Reading a nanobody interface on a TusA family sulfurtransferase

The target is a TusA family sulfurtransferase from Rhodospirillales, possibly just one domain of it: MGDTTVLDVKGLGCPVPILRANRAVKEMIPGDTLEILATDSDAPQDFEIFCDNTGHRYLGCEKQDDVFVIRLEIVT

The starting binder is a nanobody, numbered sequentially rather than by an antibody scheme: QVQLVESGGGSVQAGGSLRLSCAASGVTDDDYFLGWFRQAPGKQREFVAAIDNKGVLTYYADSVKGRFTITRDNAKNTMYLQMDSLKPEDTAVYYCNALTAETRSPEDGYWGQGTQVTVSS

The two are predicted to dock like this:
């Protein structure tokens, strides 16, 4: 099981969360998990698009109160 | 110095099409997005669409999905927004902007002066 990196993008709107995630994944290796904390209602779908275009694996989204917890796995 | 120049705005009837252009220069960051935001009278500026610097990642607001298409011509450093099936609620001033990972809000990015789009029913 790889390492988990938490990316806090609460309060940020599209496309800033994606831009931050794109930078973060460059420092991660296959098997690592990126956990995104977001409040933008578009964020879950935007990260599905991100995974579709980058090849990383979309693991899912949970909503806790007003925060989306989105997880994806880095794939080479 | 970053410069963003919009063009292509105008008036059309509902169901019509317009194509906006944004000529960008001076952006030196390796990772950035070019985007379109719009502001209707009495409303807050809202996100419309964005495209990354490689032209691979595109994002759209729900209100424009399936009707608007964002593209980029890297040779000309120009971004385009093709707007089809226009509705009166698309009436707004459209702004081109550039966002980097250091941007905390759209207000911190680089902005053009805006171009008016008016859609009549």
């Amino acid at each position: 099981m790889g390492d988990t990196t938490v990316l806090d993008v609460k309060g940020l709107g599209c496309p800033v969360p994606i831009l931050r995630a794109n930078r973060a994944v460059k420092e991660m290796i296959p098997g690592d998990t990126l956990e995104i904390l977001a409040t933008d209602s578009d964020a879950p779908q935007d990260f599905e698009i991100f995974c579709d275009n980058t090849g990383h694996r979309y693991l899912g989204c949970e909503k806790q109160d007003d925060v989306f917890v989105i997880r994806l796995e880095i794939v080479t | 110095q970053v410069q963003l120049v919009e063009s292509g705005g105008g008036s059309v009837q509902a169901g019509g099409s317009l194509r906006l252009s944004c000529a960008a220069s001076g952006v030196t960051d390796d990772d950035y997005f070019l985007g379109w935001f719009r502001q209707a009278p009495g409303k807050q500026r809202e996100f419309v669409a964005a495209i990354d610097n490689k032209g691979v990642l595109t994002y759209y607001a729900d209100s424009v999905k399936g009707r608007f298409t964002i593209t980029r011509d890297n040779a000309k450093n120009t971004m385009y927004l093709q707007m089809d099936s226009l509705k009166p609620e698309d009436t707004a001033v459209y702004y081109c902007n550039a966002l980097t990972a250091e941007t905390r809000s759209p207000e911190d990015g680089y902005w053009g002066q805006g171009t008016q789009v008016t859609v009549s029913s």

Every structure and binding effect described here is computed, not measured.

The nanobody sits on a mostly helical face. Its Phe33, Phe47, Ala50 and Leu99 surround the target's loop residue Pro15, while its Val56, Leu57 and Tyr59 lie along the helix bearing Asp46, Ile49, Phe50 and Asn53. The binder's Asp29 and Asp31 form salt bridges with the target's Arg23 and Lys26, and its CDR3 loop runs past Arg20. Each round alters the binder, starting from the current lead, the best design so far.

Round 1. Asp29 in CDR1 pairs with the target's Arg23, and Thr103 in CDR3 makes a backbone hydrogen bond to Arg20. Is binding lower or higher after Asp29→Phe/Thr103→Asn?

Prediction: Lower, with no reliable pose. Removing an acid beside a basic patch may contribute, but the two substitutions cannot be separated. The starting design remains the lead.

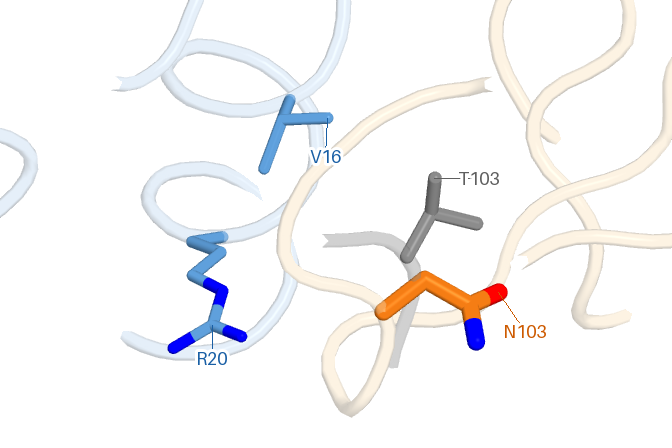
Thr103→Asn near the target's Val16 and Arg20, with the old side chain gray, the new one orange and target residues blue. The close-ups each come from a single predicted structure, whose polar contacts are dashed; only those that persist from model to model count as bonds in the text.

Round 2. Thr58 in CDR2 grazes the target's Ile49, while Ser105 and Glu107 in CDR3 have no lasting contact. Is binding lost with Thr58→Arg/Ser105→Gly/Glu107→Ile?

Prediction: No, it is gained, and all three carry forward. Their contacts are essentially unchanged and do not explain the gain.

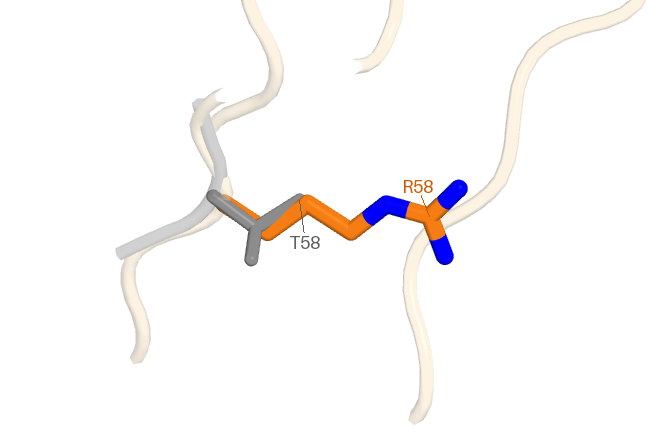
Thr58→Arg, with no target residue close enough to draw.

Round 3. In CDR3, Glu102 forms a salt bridge with the target's Arg23, and Pro106 makes no steady contact. In which direction does Glu102→Asp/Pro106→Asn push binding?

Prediction: Upward, and both are kept. Asp102 only brushes Arg23, and Thr103 loses its bond to Arg20, but Ile107 now packs against the target's Leu19 and Arg20. Replacing the rigid proline or shortening the acid may let the loop settle differently.

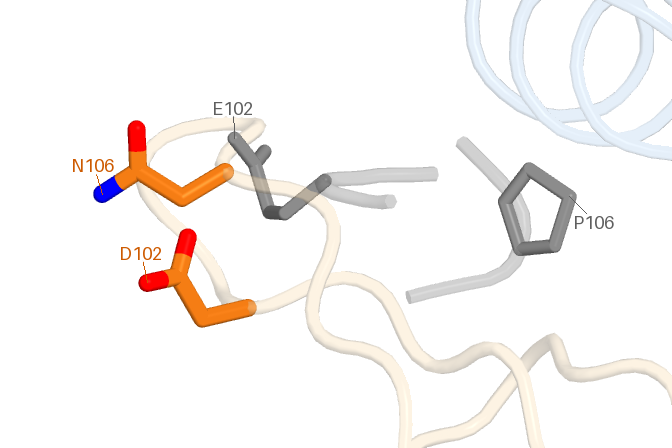
Glu102→Asp/Pro106→Asn, with the old binder laid onto the new pose and no target residue in range.

Round 4. In CDR1, Asp30 has no steady partner, and Asp31 pairs with the target's Lys26. Following Asp30→Gln/Asp31→Gln, how does the binder compare with the current lead?

Prediction: It binds much worse, and the lead stands. Gln30 skims Lys26, Gln31 loses contact, and the pose shifts, pulling the binder's Ala50 off Pro15 and Leu57 off Phe50. Neutral amides cannot form a salt bridge, which probably helped hold the binder in place.

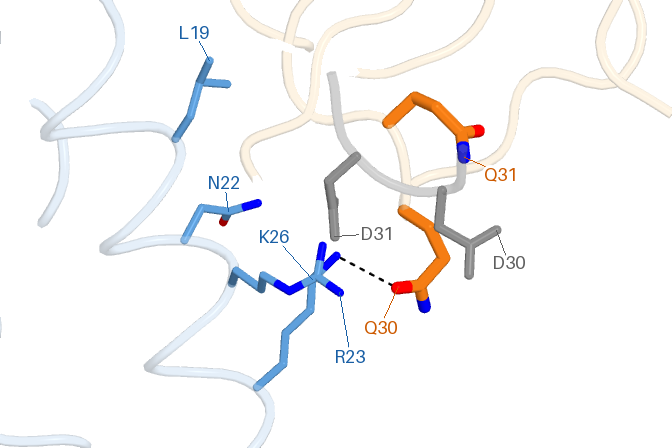
Asp30→Gln/Asp31→Gln beside the target's Leu19, Asn22, Arg23 and Lys26.

Round 5. Phe33 in CDR1 covers the target's Pro15, Ile18 and Leu19, and Ile107 rests on Leu19 and Arg20. Does Phe33→Leu/Ile107→Asn lower or raise binding?

Prediction: It lowers it sharply, leaving no dependable pose, so neither is kept. Both take nonpolar surface away from Leu19, a plausible cause.

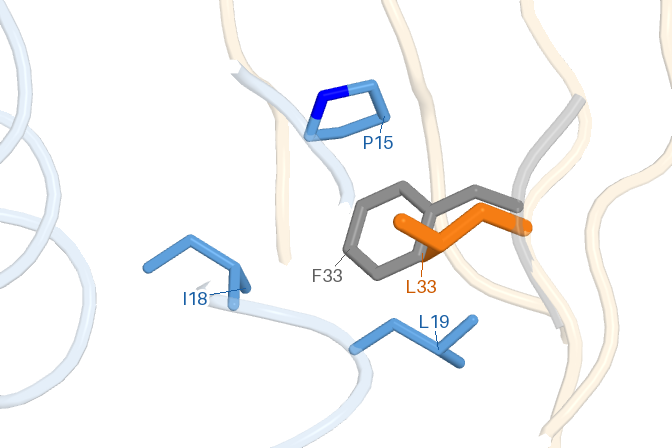
Phe33→Leu near the target's Pro15, Ile18 and Leu19.

Round 6. Phe33 shares the target's Pro15 with Leu99 of CDR3. Is binding lost with Phe33→Asp/Leu99→Tyr?

Prediction: Yes, it declines steeply, and the lead is unchanged. The binder cannot be placed with confidence. Burying a charge against hydrophobic residues is likely costly, though this round alone cannot clear Tyr99.

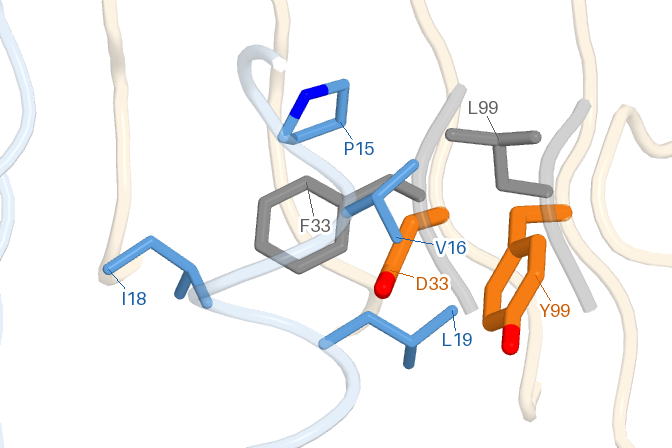
Phe33→Asp/Leu99→Tyr laid onto the earlier pose, near the target's Pro15, Val16, Ile18 and Leu19.

Round 7. Phe33 lies on the target's Pro15 patch, and Leu57 in CDR2 on its Phe50 and Asn53. Which way does Phe33→Pro/Leu57→Phe push binding?

Prediction: Far downward, with no trustworthy pose, and both are dropped. Proline offers little of the ring's surface and constrains the backbone, while Phe57 may crowd the target helix.

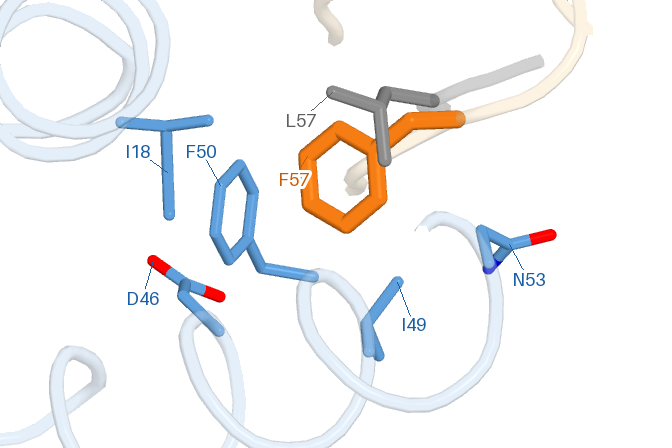
Leu57→Phe laid onto the earlier pose, near the target's Ile18, Asp46, Ile49, Phe50 and Asn53.

Round 8. Val56 in CDR2 packs against the target's Asn53, and Gly109 in CDR3 has no regular contact. After Val56→Ile/Gly109→Asp, how does the binder compare with the current lead?

Prediction: It binds better and becomes the lead. Ile56 hardly meets Asn53 and Asp109 has no steady partner, but Leu99 now reaches the target's Val16 and Leu19, and Thr103 gains a backbone hydrogen bond to Arg23. The benefit seems indirect, perhaps through the seating of CDR3.

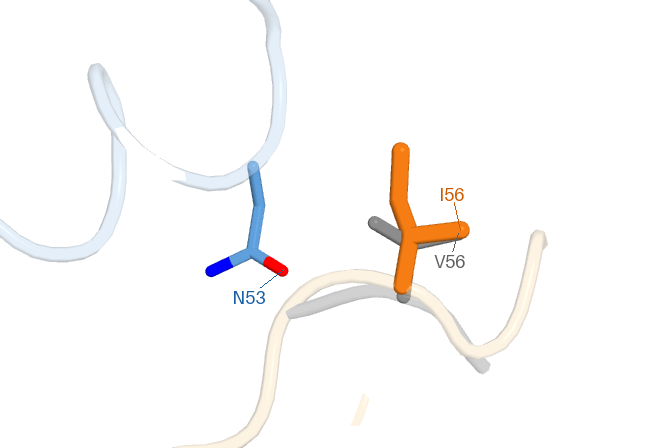
Val56→Ile beside the target's Asn53.

Round 9. Asp30 now brushes the target's Lys26, Asp102 makes a backbone hydrogen bond to Arg23, and Asp109 stays clear. Is binding lower or higher after Asp30→Ala/Asp102→Arg/Asp109→Gly?

Prediction: Much lower, so the lead stays. None of the new residues holds a contact, and Leu99 slips off Val16 and Leu19. Removing three acids and adding an arginine probably suits this basic region poorly.

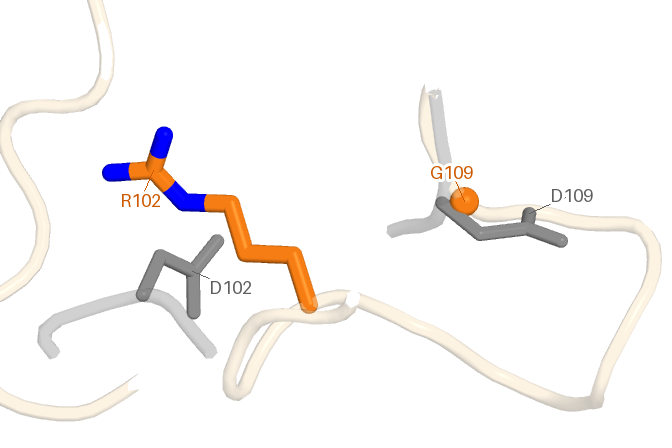
Asp102→Arg/Asp109→Gly, with the old binder laid onto the new pose and no target residue in range.

Round 10. Asp31 engages the target's Arg23 and Lys26, Phe33 covers Pro15, Ile18 and Leu19, and Gly105 grazes Arg23. Is binding lost with Asp31→Tyr/Phe33→Val/Gly105→Tyr?

Prediction: Yes, heavily, and none is kept. Tyr31 packs against the target's Ile18, Leu19 and Asn22, and Tyr105 spans Arg20 to Glu27, but Val33 misses Ile18. The pose shifts, breaking contacts with Cys14 and Phe50. The new contacts apparently cannot make up for the displaced ones.

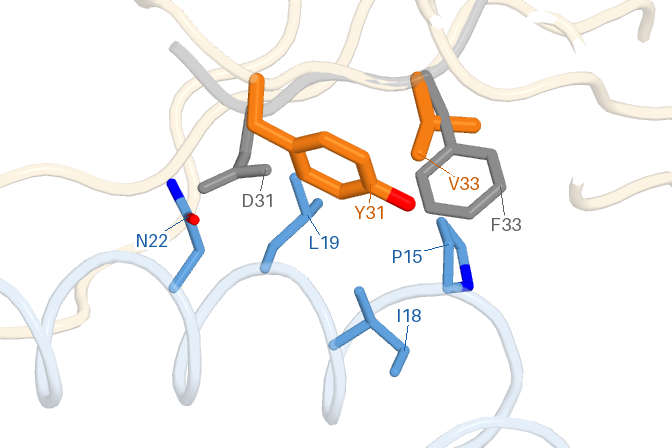
Asp31→Tyr/Phe33→Val, with the old binder laid onto the new pose, near the target's Pro15, Ile18, Leu19 and Asn22.

Round 11. Ala50 in CDR2 touches the target's Pro15, and Asp102 bonds to Arg23. In which direction does Ala50→Ile/Asp102→Trp push binding?

Prediction: Steeply downward, and the lead holds. Ile50 still meets Pro15 and Trp102 finds Arg20, but the binder's Phe33 loses Pro15 and Ile18. The added bulk may wedge that ring out of position.

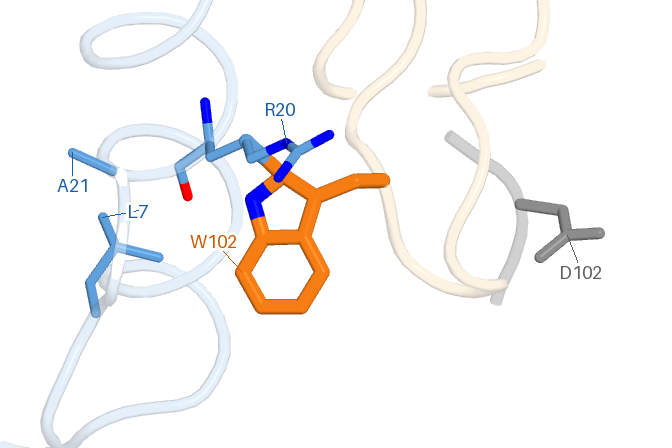
Asp102→Trp, with the old binder laid onto the new pose, near the target's Leu7, Arg20 and Ala21.

Round 12. Phe33 and Ala101 of CDR3 both touch the target's Leu19, and Ala101 also meets Arg23. Following Phe33→Lys/Ala101→Leu, how does the binder compare with the current lead?

Prediction: It binds far worse, without a credible pose, and is set aside. Lysine brings charge to a hydrophobic patch, and leucine may not fit where alanine does.

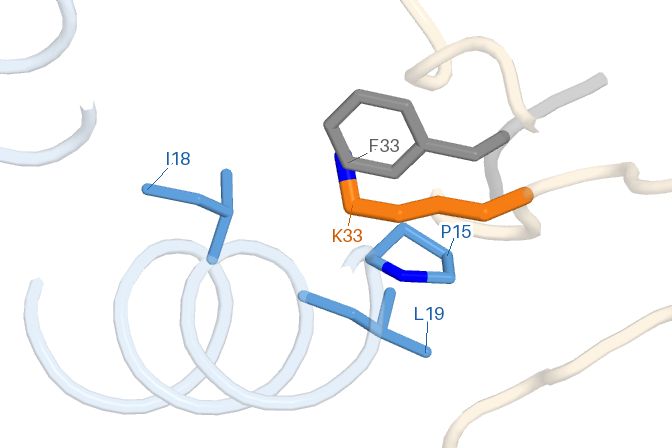
Phe33→Lys near the target's Pro15, Ile18 and Leu19.

Round 13. Asp31 contacts the target's Arg23 and Lys26, and Asp102 bonds to Arg23. Is binding lower or higher after Asp31→Glu/Asp102→Glu?

Prediction: Much lower, and both aspartates stay. Glu31 touches Lys26 without a salt bridge, Glu102 loses contact, and Thr103 releases Arg23. The charge is unchanged, so side-chain length appears to matter.

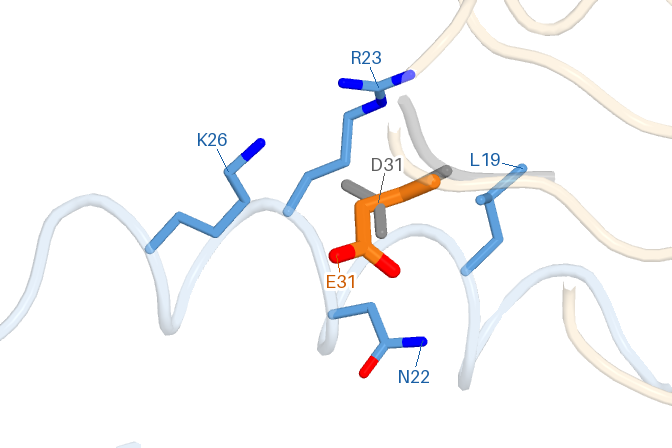
Asp31→Glu beside the target's Leu19, Asn22, Arg23 and Lys26.

Round 14. Leu99 packs against the target's Pro15, Val16 and Leu19, while Gly105 skims Arg23. Is binding lost with Leu99→Tyr/Gly105→Ser?

Prediction: No, it is gained, and both enter the lead. Tyr99 covers Pro15 and Val16, and the restored Ser105 rests on Arg23. Either the broad ring or the serine could help. This also points to Asp33 as the likelier problem in round 6.

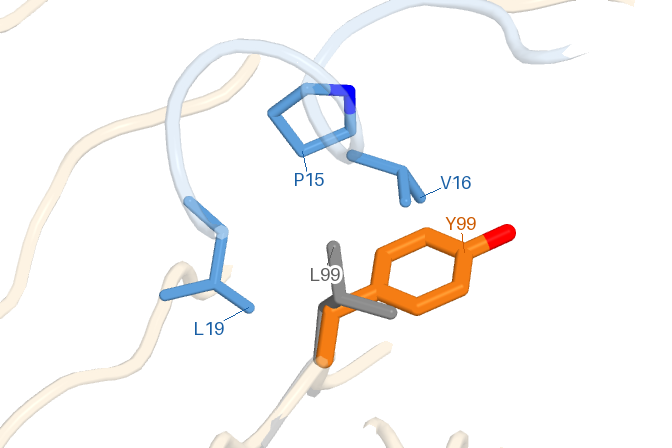
Leu99→Tyr near the target's Pro15, Val16 and Leu19.

Round 15. Tyr32 in CDR1 brushes the target's Leu19, and Leu57 meets Phe50 and Asn53. Tyr59 in CDR2 packs against Cys14, Ile18, Asp46 and Ile49 and hydrogen-bonds to the Asp46 backbone. Which way does Tyr32→Arg/Leu57→Phe/Tyr59→Ile push binding?

Prediction: Far downward, with no reliable pose, and all are discarded. Isoleucine lacks tyrosine's reach and hydroxyl, though any of the three could contribute.

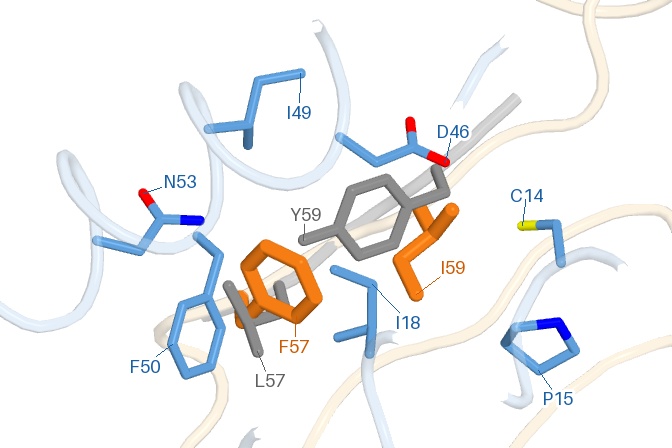
Leu57→Phe/Tyr59→Ile near the target's Cys14, Pro15, Ile18, Asp46, Ile49, Phe50 and Asn53.

Round 16. Asp102 bonds to the target's Arg23, and Asp109 has no lasting contact. After Asp102→Glu/Asp109→Gly, how does the binder compare with the current lead?

Prediction: It binds worse, and the lead stands. Neither new residue holds a contact. Asn106 reaches the target's Gly13, but Asp31 loses the salt bridge it had formed with Arg23, and Ala101 leaves Leu19. This suggests that one or both aspartates help position the loop.

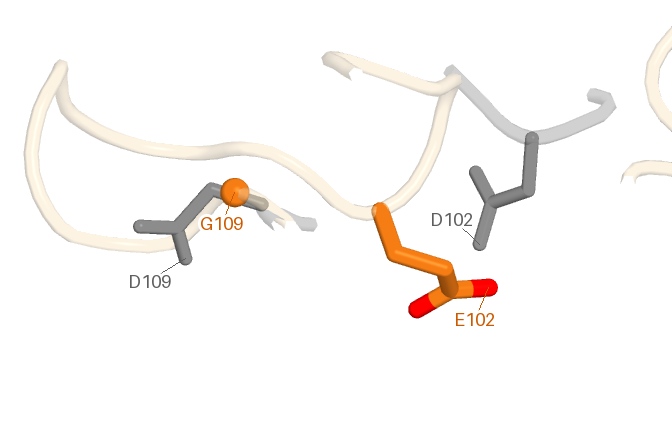
Asp102→Glu/Asp109→Gly, with the old binder laid onto the new pose and no target residue in range.

Round 17. Leu57 rests on the target's Phe50 and Asn53, and Tyr59 spans Cys14, Ile18, Asp46 and Ile49. Does Leu57→Ile/Tyr59→Met lower or raise binding?

Prediction: It lowers it greatly, and neither is kept. Ile57 keeps Phe50 but trades Asn53 for Asn22 and Thr54, while Met59 touches only Pro15 and Ile18. Hydrophobicity alone seems insufficient without the right shapes and the hydrogen bond to Asp46.

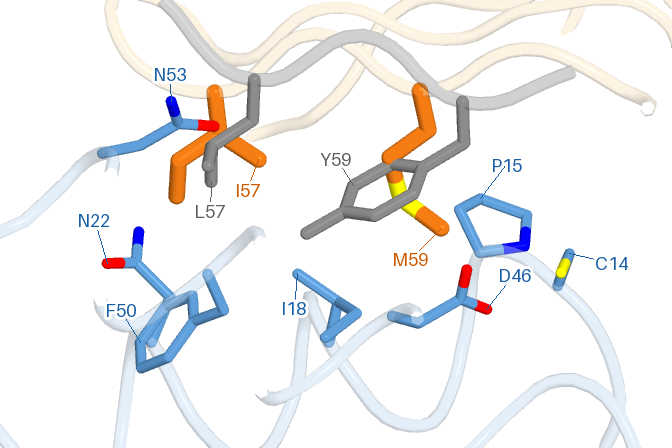
Leu57→Ile/Tyr59→Met near the target's Cys14, Pro15, Ile18, Asn22, Asp46, Phe50 and Asn53.

Round 18. Ile56 grazes the target's Asn53, and Ile107 packs against Leu19 and Arg20. Is binding lost with Ile56→Val/Ile107→Glu?

Prediction: Yes, it declines, so both isoleucines remain. Val56 packs against Asn53 and Glu107 forms a salt bridge with Arg20, but Glu107 misses Leu19, and the binder's Ala50 and Tyr99 leave Pro15. The lost packing may outweigh an exposed ion pair.

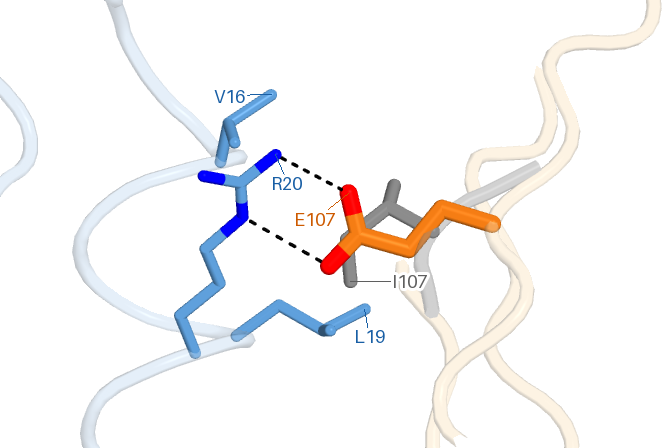
Ile107→Glu near the target's Val16, Leu19 and Arg20.

Round 19. Ile56 skims the target's Asn53, and Tyr59 sits among Cys14, Ile18, Asp46 and Ile49. In which direction does Ile56→Val/Tyr59→Lys push binding?

Prediction: Sharply downward, with no dependable pose, and the lead is unchanged. Earlier designs dock with Val56, so Lys59 is the likelier cause. Despite the target's nearby acids, this site seems to need the ring.

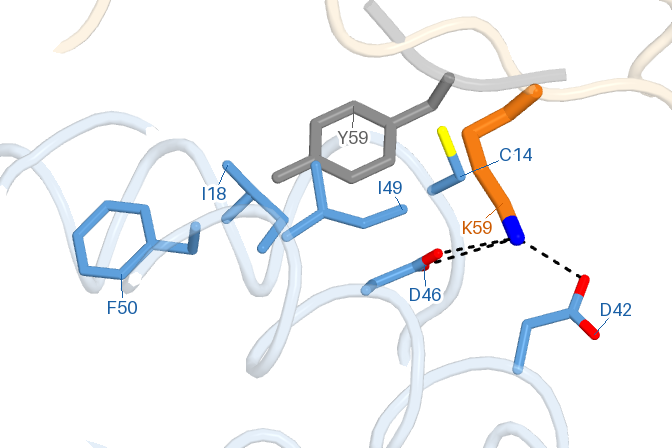
Tyr59→Lys near the target's Cys14, Ile18, Asp42, Asp46, Ile49 and Phe50.

The best design comes from round 14 and carries Val56→Ile/Thr58→Arg/Leu99→Tyr/Glu102→Asp/Pro106→Asn/Glu107→Ile/Gly109→Asp. It has a confidently modelled interface and is predicted to bind far better than the start.

Final sequence: QVQLVESGGGSVQAGGSLRLSCAASGVTDDDYFLGWFRQAPGKQREFVAAIDNKGILRYYADSVKGRFTITRDNAKNTMYLQMDSLKPEDTAVYYCNAYTADTRSNIDDYWGQGTQVTVSS

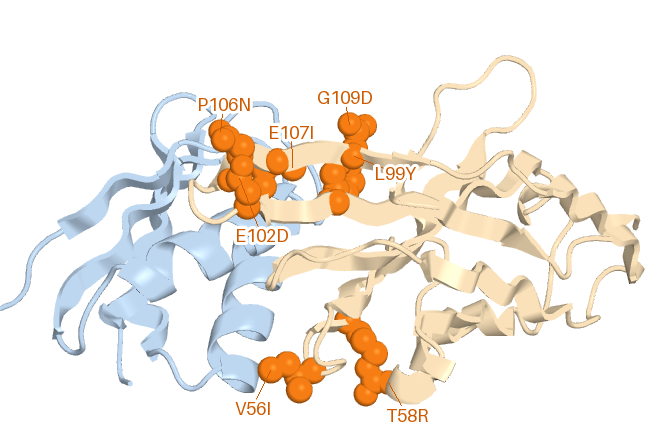
The final complex, with the target pale blue, the binder pale orange and side chains that differ from the start as orange spheres.

What does this target want? Since substitutions always come in groups, each preference is an inference. The predictions favor aromatic cover for the target's hydrophobic patch: Phe33 over Pro15, Ile18 and Leu19, and Tyr59 against Cys14, Ile18 and Ile49, bonded to the Asp46 backbone. Around these, they favor the binder's Leu57 against Phe50, tyrosine or leucine at 99, small residues at 50 and 101, and a nonpolar Ile107 beside Leu19. At the target's Arg23 and Lys26, they favor a short acid at binder position 31, with Asp102 and Thr103 making backbone hydrogen bonds to Arg23.

The predictions argue against replacing the ring at 33 or 59, especially with a charge, against lengthening or neutralizing the aspartates at 31 and 102, and against adding bulk or a salt bridge at the expense of the packing around the target's Pro15.